Biochemist: The target is a bacterial VOC family protein.

Target sequence: MIGYVTLGTNDLARAEKFYDALLAELGAKRVMANDRMRFYGAGPGQPMIAICTPADQNKATFGNGTMVALSAGSKEAVDRIYEKALELGGTDEGPPGQRNPRFYGGYFRDLDGNKLVAFVMG

Starting nanobody, numbered sequentially along the chain: EVQLVESGGGLVQPGGSLTLSCAASGFTSSNYYEAWYRQAPGKKRELVAAILYSGRLVYMDSVKGRFTISRDNAKNSVYLQMNSLRAEDTAVYYCARGDRDSDEGPSWGQGTLVTVSS

In silico complex, binder last:
């Protein structure tokens, strides 16, 4: 259903360092790029995340109420990804924990304020 | 009944030190994360330091090297050692404890005020 989503940044090189390291924990790597975008994917046919400077050349913003959910595969992976995000300078938005009987997740923001959750369903 | 009680807050000059304590009672599991949060007037609550379920420690960037979180399991307590305090560290500090396997969310203490003022 989803091909890719974009997350805006005001410093592409800084965002590359963050997402290179973070998404490697999910087995993802940069798979495509142009002068303002970097695409990350874990394999053919899988959804991608792109980081980008905005096409309209205005400042990127993080959008209230927007969040990208990263499927991590286990509680241990959720914990590792959350910890990696904070190590890379990201901001806590909720430590890893069981949110309901079937959802375990840890919430954080990247260096541009974009909100993410690393999660597993079980 | 689950309770978290913070203590150790107070008035301190810039460059000073304080140790915050959080005593926990009523918990029936040993699989917790434990954290200190703070909230300054007019600002949202933010994570200061945590001991994750794995036992790994995390700190916000502005306190790294100055603050240390630790746990004493025999006393069922968690501590925050705060050194080299700055005016921007002034806040109400809360401890929080979350059970990895419970869907009830974290438990919170009532908070202890730390004021850093010259």
């Amino acid at each position: 259903m989803i091909g890719y989503v974009t997350l805006g940044t005001n410093d592409l090189a800084r965002a590359e360092k963050f997402y290179d390291a973070l998404l490697a924990e999910l087995g993802a790597k940069r798979v495509m790029a142009n002068d303002r975008m970097r695409f990350y994917g874990a394999g053919p046919g899988q959804p991608m995340i792109a980081i980008c400077t905005p096409a309209d050349q205005n400042k990127a913003t993080f959008g209230n109420g927007t969040m990208v959910a990263l499927s991590a595969g286990s509680k241990e992976a959720v914990d590792r990804i959350y910890e990696k995000a904070l190590e890379l300078g990201g901001t806590d938005e909720g430590p890893p924990g069981q949110r309901n009987p079937r959802f375990y997740g840890g919430y954080f923001r990247d260096l541009d304020g974009n909100k993410l959750v690393a999660f597993v369903m079980g | 009944e689950v309770q978290l009680v913070e203590s150790g807050g107070g008035l301190v000059q810039p460059g000073g030190s304080l140790t915050l304590s959080c005593a926990a009672s009523g918990f029936t599991s040993s699989n917790y994360y434990e954290a200190w949060y703070r909230q300054a007037p007019g600002k949202k609550r933010e994570l200061v330091a945590a001991i994750l379920y794995s036992g790994r420690l995390v700190y916000m960037d502005s306190v790294k090297g100055r603050f240390t979180i630790s746990r004493d399991n025999a006393k069922n307590s968690v501590y925050l050692q705060m050194n080299s305090l700055r005016a921007e560290d002034t806040a109400v500090y809360y401890c929080a404890r979350g059970d990895r396997d419970s869907d009830e969310g974290p438990s919170w203490g009532q908070g202890t005020l730390v004021t850093v003022s010259s």

The structures and binding effects are all computed rather than measured, and may be mistaken.

What does L52D/D101T do to the binder?

Structural biologist: It is predicted to bind far worse than the start. Binder L52 rests against target E83, and binder D101 forms a salt bridge with target K75, but the variant has no reliable pose. Placing an acid beside E83 and removing a charge pair could both hurt, and this round cannot separate them.

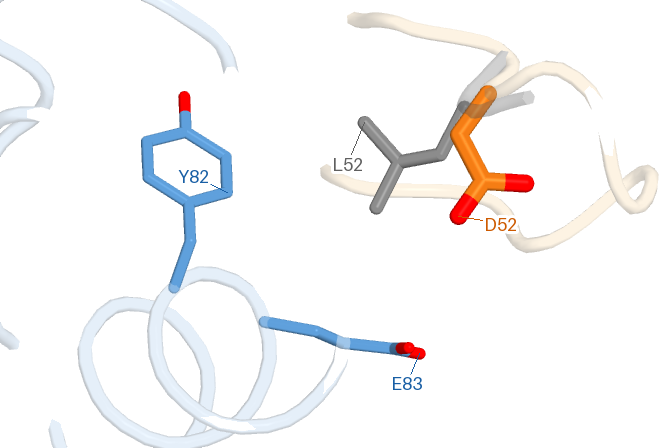
L52D near target Y82 and E83, overlaid on the earlier pose, with the old side chain gray, the new one orange and target residues blue. The close-ups each come from a single predicted structure, whose polar contacts are dashed; a bond that most other predictions lack is treated as absent in the text.

Biochemist: What about R100H?

Structural biologist: Predicted affinity is about unchanged, so the start remains the running best. Arginine pairs with target E76 and D79 and lies against Y104, whereas histidine meets target Q98. The binder shifts, and its L52 and Y53 find new packing, which may offset the lost salt bridges.

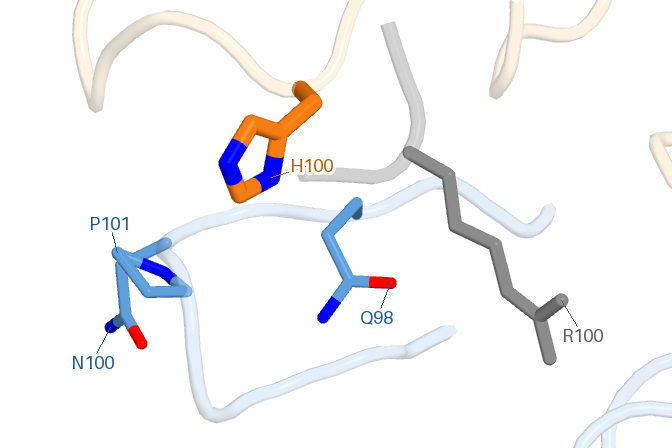
R100H with target Q98, N100 and P101, the old binder overlaid on the new pose.

Biochemist: And L52K?

Structural biologist: Predicted affinity decreases sharply, and the binder cannot be placed with confidence. Lysine might seem a natural partner for target E83, but leucine's contact there is packing. I infer that this spot prefers a nonpolar side chain even to a complementary charge.

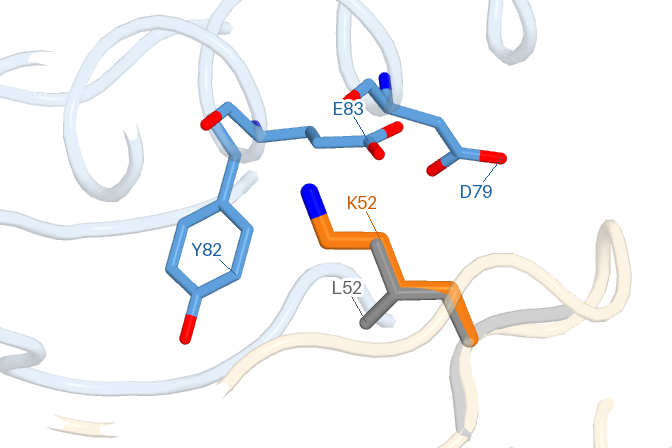
L52K overlaid on the earlier pose, beside target D79, Y82 and E83.

Biochemist: How does R56N/D103L fare?

Structural biologist: It is about level by the score and is not kept. Binder R56 only grazes target E83, while asparagine hydrogen-bonds to it. Leucine at 103 lies against target Q98 and N100 just as aspartate does, suggesting that this contact needs no charge, though the substitutions could mask each other.

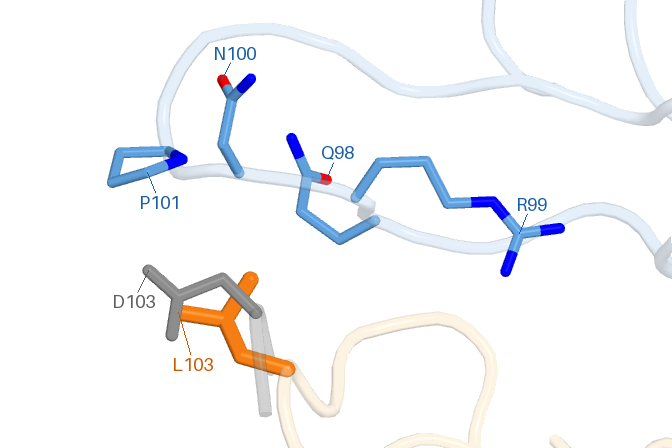
D103L beside target Q98, R99, N100 and P101.

Biochemist: What happens with V58R?

Structural biologist: It is predicted to bind better and becomes the running best. Arginine keeps valine's packing against target L86 and adds a hydrogen bond to that residue's backbone. The pose also shifts: binder Y33 gains a hydrogen bond to target Y82, while binder R100 loses target E76 and Y104. The gain may therefore reflect the rearrangement as well as arginine's reach.

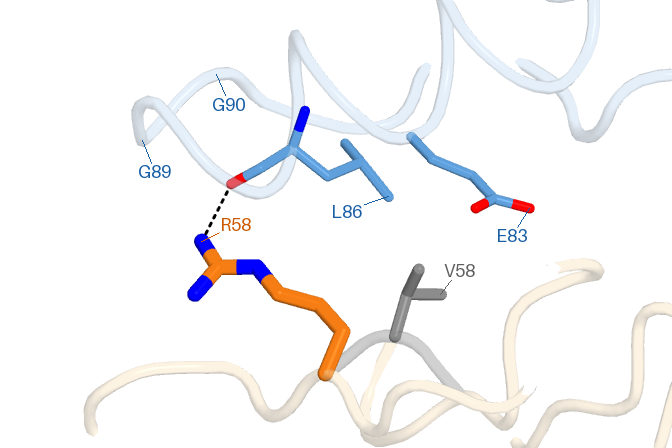
V58R with target E83, L86, G89 and G90.

Biochemist: With R58 in place, what does L52F/R100V do?

Structural biologist: That variant is predicted to bind much more weakly and lacks a dependable pose. In the running best, R100 lies along target K75 and E76 and pairs with D79, which a short, uncharged valine cannot reproduce. Phenylalanine may also fit poorly where leucine meets target E83. Either could be responsible.

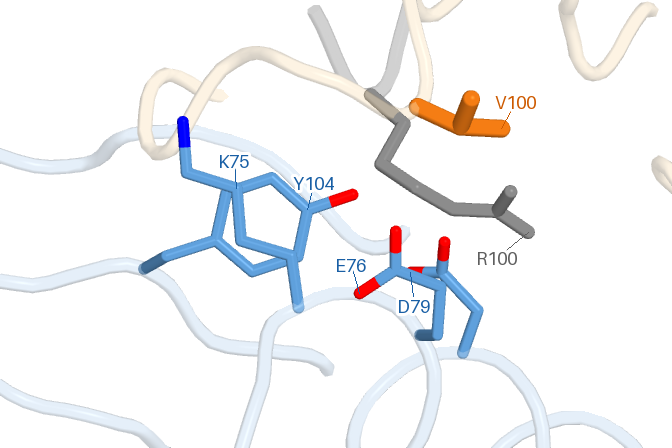
R100V overlaid on the earlier pose, with target K75, E76, D79 and Y104.

Biochemist: And S102Q, in CDR3?

Structural biologist: It is inferior by the score. Serine and glutamine both just brush target K75 and Q98, so the contacts do not explain the decline.

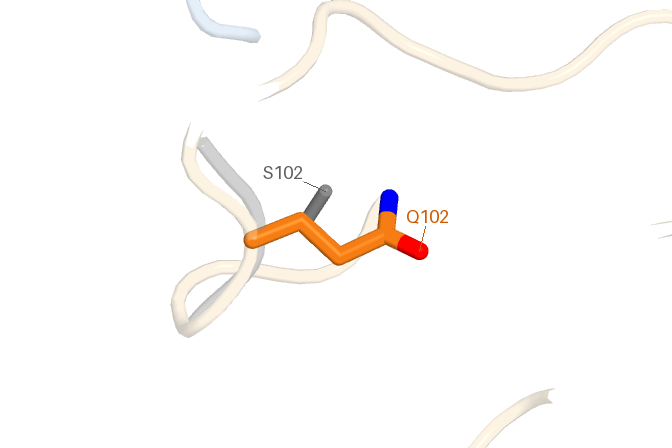
S102Q, with no target residue near enough to draw.

Biochemist: What does Y53L do?

Structural biologist: Predicted affinity decreases greatly, and no convincing pose remains. Binder Y53 sits against target D79 and P96, with its backbone hydrogen-bonded to target E83. Aromatic rings stack well on proline, and leucine probably cannot replace that flat surface despite being hydrophobic.

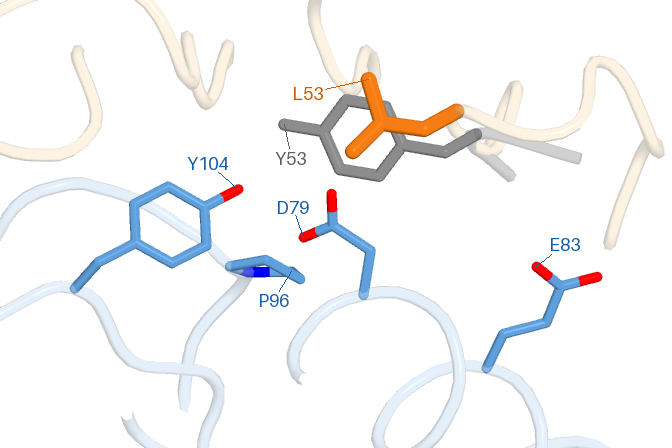
Y53L with target D79, E83, P96 and Y104.

Biochemist: How about S102Y?

Structural biologist: It is predicted to bind worse. Tyrosine only skims target Q98. Elsewhere, binder Y53 gains a hydrogen bond to the backbone of target P96, and binder P106 meets target R99. Those additions leave the loss unexplained, and show that new contacts need not improve a design.

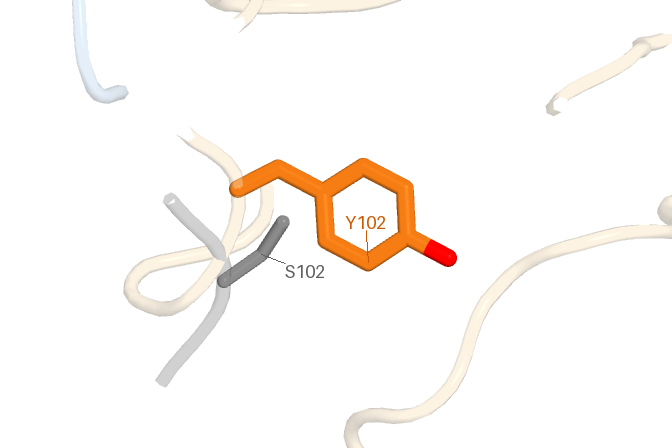
S102Y, with no target residue close enough to show.

Biochemist: What comes of R56Y?

Structural biologist: The variant is far inferior by the score, and its placement is uncertain. In the running best, R56 forms a salt bridge with target E87. Tyrosine removes the charge and puts a bulky ring beside an acidic helix. Charge may not be the whole story, since asparagine is tolerated here alongside D103L in the starting design, which lacks that bridge.

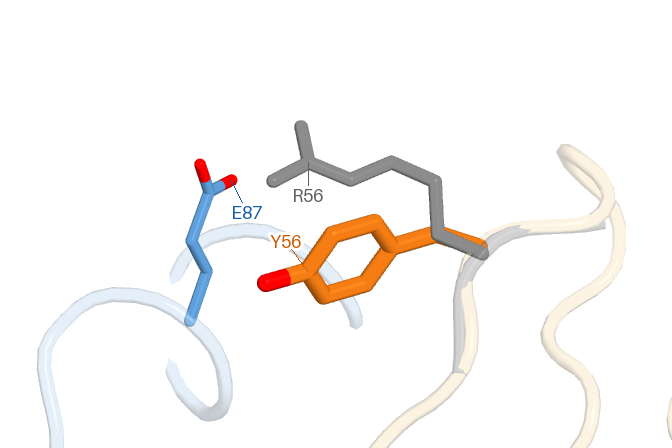
R56Y beside target E87.

Biochemist: And L52H/R58V?

Structural biologist: It is predicted to bind far worse, with no trustworthy pose. Valine cannot make arginine's hydrogen bond to the backbone of target L86, and histidine brings a polar ring to where leucine meets target E83. The starting design accommodates V58, so I suspect histidine, although this round does not isolate it.

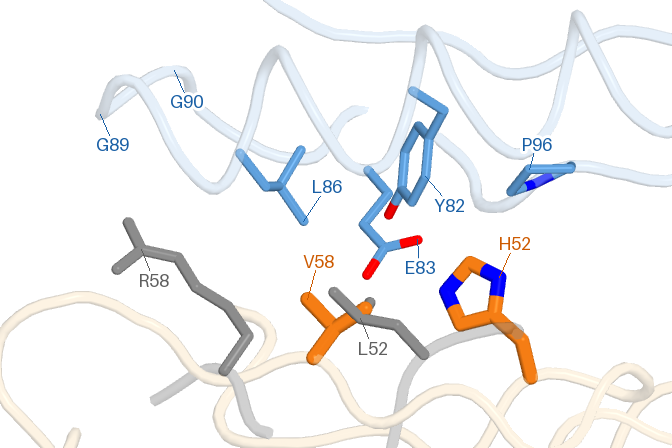
L52H/R58V with target Y82, E83, L86 and P96 among the residues drawn.

Biochemist: What about R100N?

Structural biologist: Predicted affinity decreases steeply, and the pose becomes unreliable. Asparagine lacks the charge to pair with target D79 and the length to lie along K75 and E76. Histidine's earlier tolerance comes with a shifted pose, so arginine seems hard to replace unless other contacts compensate.

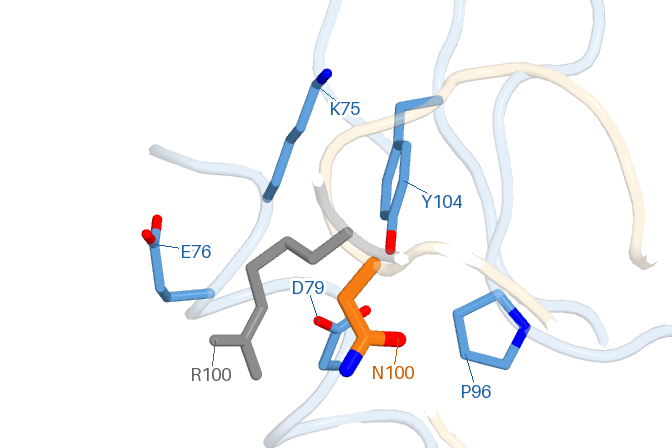
R100N overlaid on the earlier pose, near target K75, E76, D79 and Y104.

Biochemist: How does L52M do?

Structural biologist: It is predicted to bind more tightly, making L52M/V58R the running best. Methionine keeps the contact with target E83 and also reaches Y82, although the backbones of binder Y53 and S54 lose their hydrogen bonds to E83. A flexible, unbranched, nonpolar chain seems to follow this helix surface more closely than leucine, without the charge that lysine brings.

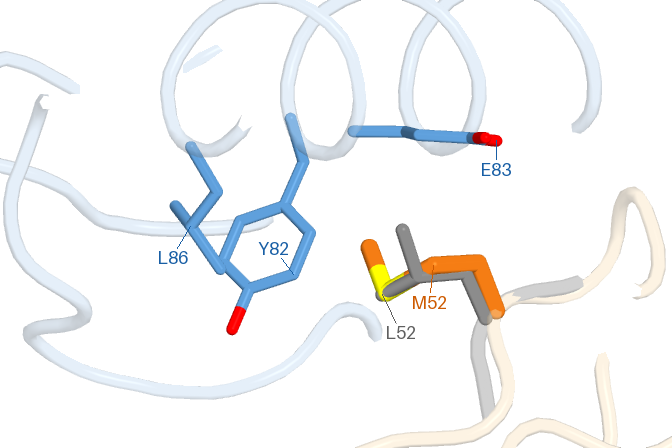
L52M with target Y82, E83 and L86.

Biochemist: From there, what does R58V/D103T do?

Structural biologist: Predicted affinity increases, and the running best is now L52M/D103T, with valine restored at 58. Valine gives up the hydrogen bond to target L86's backbone but nestles against E83 and L86. Binder D103 hardly reaches target Q98, whereas threonine lies against Q98, R99 and N100, in a strand.

The pose shifts too. Binder M52 reaches target P96, and binder Y53 hydrogen-bonds to that proline's backbone, while binder Y33 loses target Y82. Threonine is a tempting explanation, given arginine's earlier advantage at 58, but neither substitution is tested alone in this background.

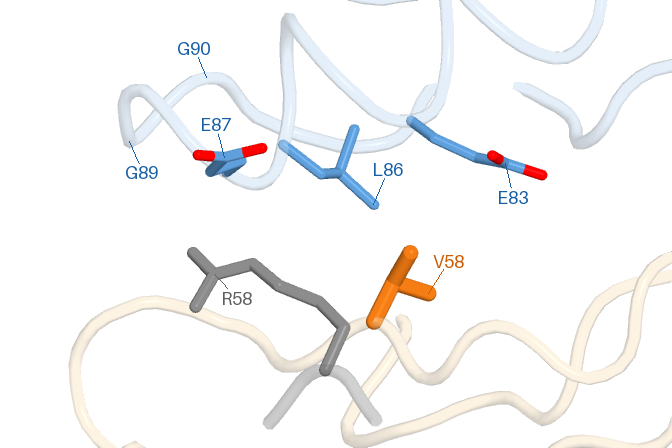
R58V with target E83, L86, E87, G89 and G90.

Biochemist: What happens with Y53K?

Structural biologist: It is predicted to bind much more weakly. Tyrosine's packing against target D79 and P96 disappears, along with its hydrogen bond, and lysine finds no lasting partner. Binder R100 also loses its salt bridge to target E76. Together with Y53L, this suggests that the site needs the ring, which a positive charge near D79 cannot replace.

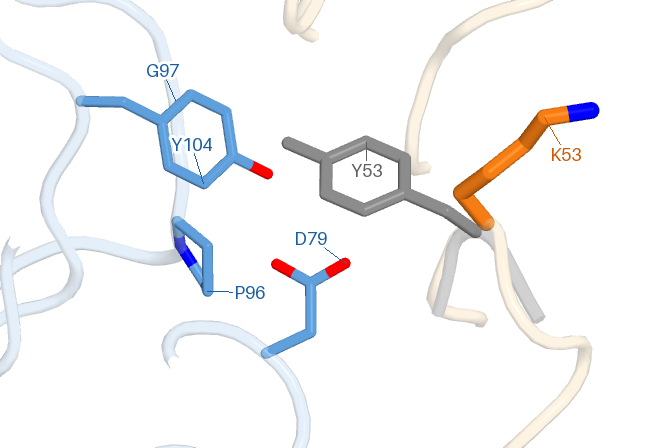
Y53K with target D79, P96, G97 and Y104.

Biochemist: And Y33H/V58T?

Structural biologist: By the score, it is far inferior. Histidine still rests on target P95, as tyrosine does, but threonine scarcely meets target L86, where valine fits against both E83 and L86. Trading a methyl for a hydroxyl may spoil that packing, though the smaller ring at 33 could contribute.

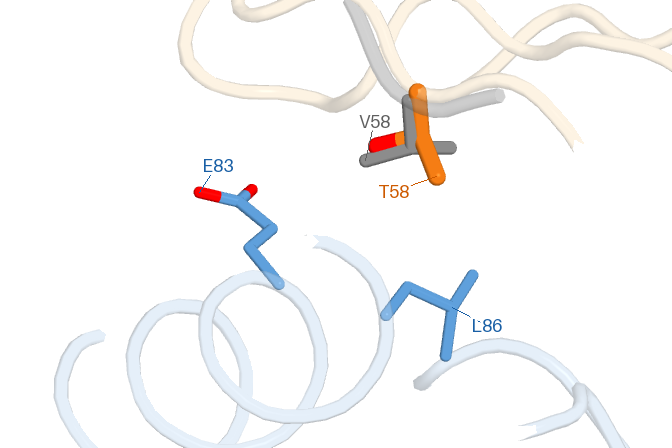
V58T beside target E83 and L86.

Biochemist: What about Y33Q/M52H?

Structural biologist: Predicted affinity decreases heavily, and no clear pose emerges. Binder Y33 covers target P95, and binder M52 spans target Y82, E83 and P96. More polar replacements probably suit these ring surfaces poorly. Both rounds with histidine at 52 fare badly, but each carries another substitution.

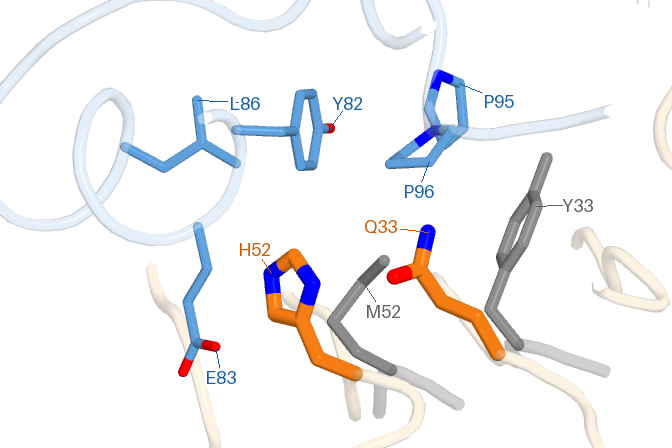
Y33Q/M52H with target Y82, E83, L86, P95 and P96.

Biochemist: What does S102Y do in the present running best?

Structural biologist: Here it is predicted to bind far worse. Serine lightly brushes target Q98, and tyrosine holds no stable contact, so again the interface offers little explanation. Since both glutamine and tyrosine lose ground, a small residue may help CDR3 keep its shape.

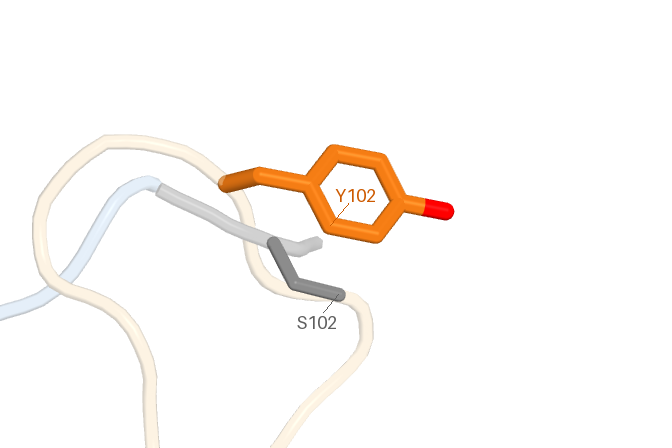
S102Y, with no target residue within drawing range.

Biochemist: And V58T/D101W?

Structural biologist: The pair is predicted to bind much more weakly. Tryptophan lies against target K75 but cannot keep aspartate's salt bridge. Threonine retains target L86 without E83, and binder K64 loses its hydrogen bond to L86's backbone. Both substitutions plausibly cost something, but their shares are unknown.

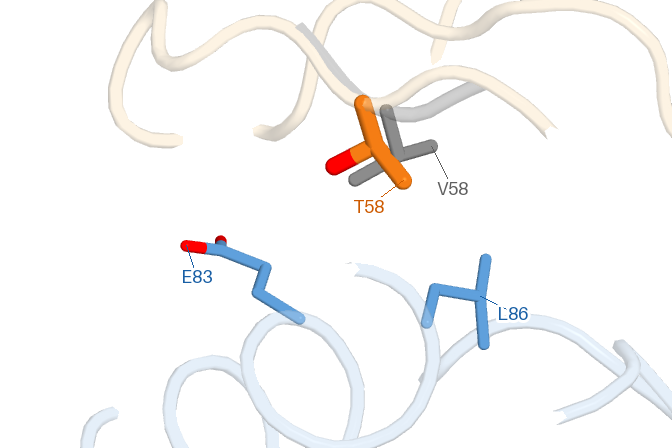
V58T with target E83 and L86.

Biochemist: Which design is best overall?

Structural biologist: The one carrying L52M/D103T, which is predicted to bind far better than the start and has a confidently modelled interface.

Its sequence is: EVQLVESGGGLVQPGGSLTLSCAASGFTSSNYYEAWYRQAPGKKRELVAAIMYSGRLVYMDSVKGRFTISRDNAKNSVYLQMNSLRAEDTAVYYCARGDRDSTEGPSWGQGTLVTVSS

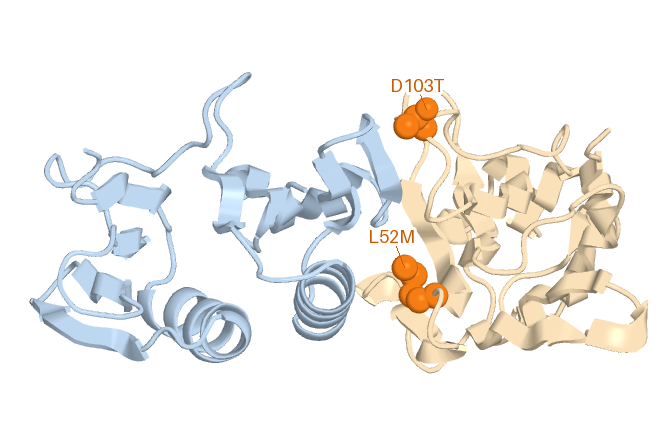
The whole final complex, with the target pale blue, the binder pale orange and the L52M/D103T side chains as orange spheres.

Biochemist: So what does this target want from a binder?

Structural biologist: The predictions favor close packing flanked by complementary charges. In CDR2, they favor flexible, nonpolar M52 against target Y82, E83 and P96, and aromatic Y53 against target D79 and P96. Binder Y33 covers target P95. At binder position 58, either valine or arginine can serve against target L86, apparently depending on the rest of the design.

Around that center, binder R100 pairs with target E76 and D79, binder R56 with target E87, and binder D101 with target K75. Small, neutral T103 on the binder fits along target Q98 to N100, though its own contribution is not isolated. The binder's framework adds L47 against target D92, D61 against target G89, and K64 bonded to the backbone of target L86 and E87.

The predictions disfavor lysine at binder positions 52 and 53 despite the nearby acids, as well as losing the ring at 53, tyrosine at 56, asparagine at 100 and larger residues at 102. On the weaker evidence of paired substitutions, they also discourage an acid or a ring at 52, threonine at 58, valine at 100, and replacing binder Y33 or D101.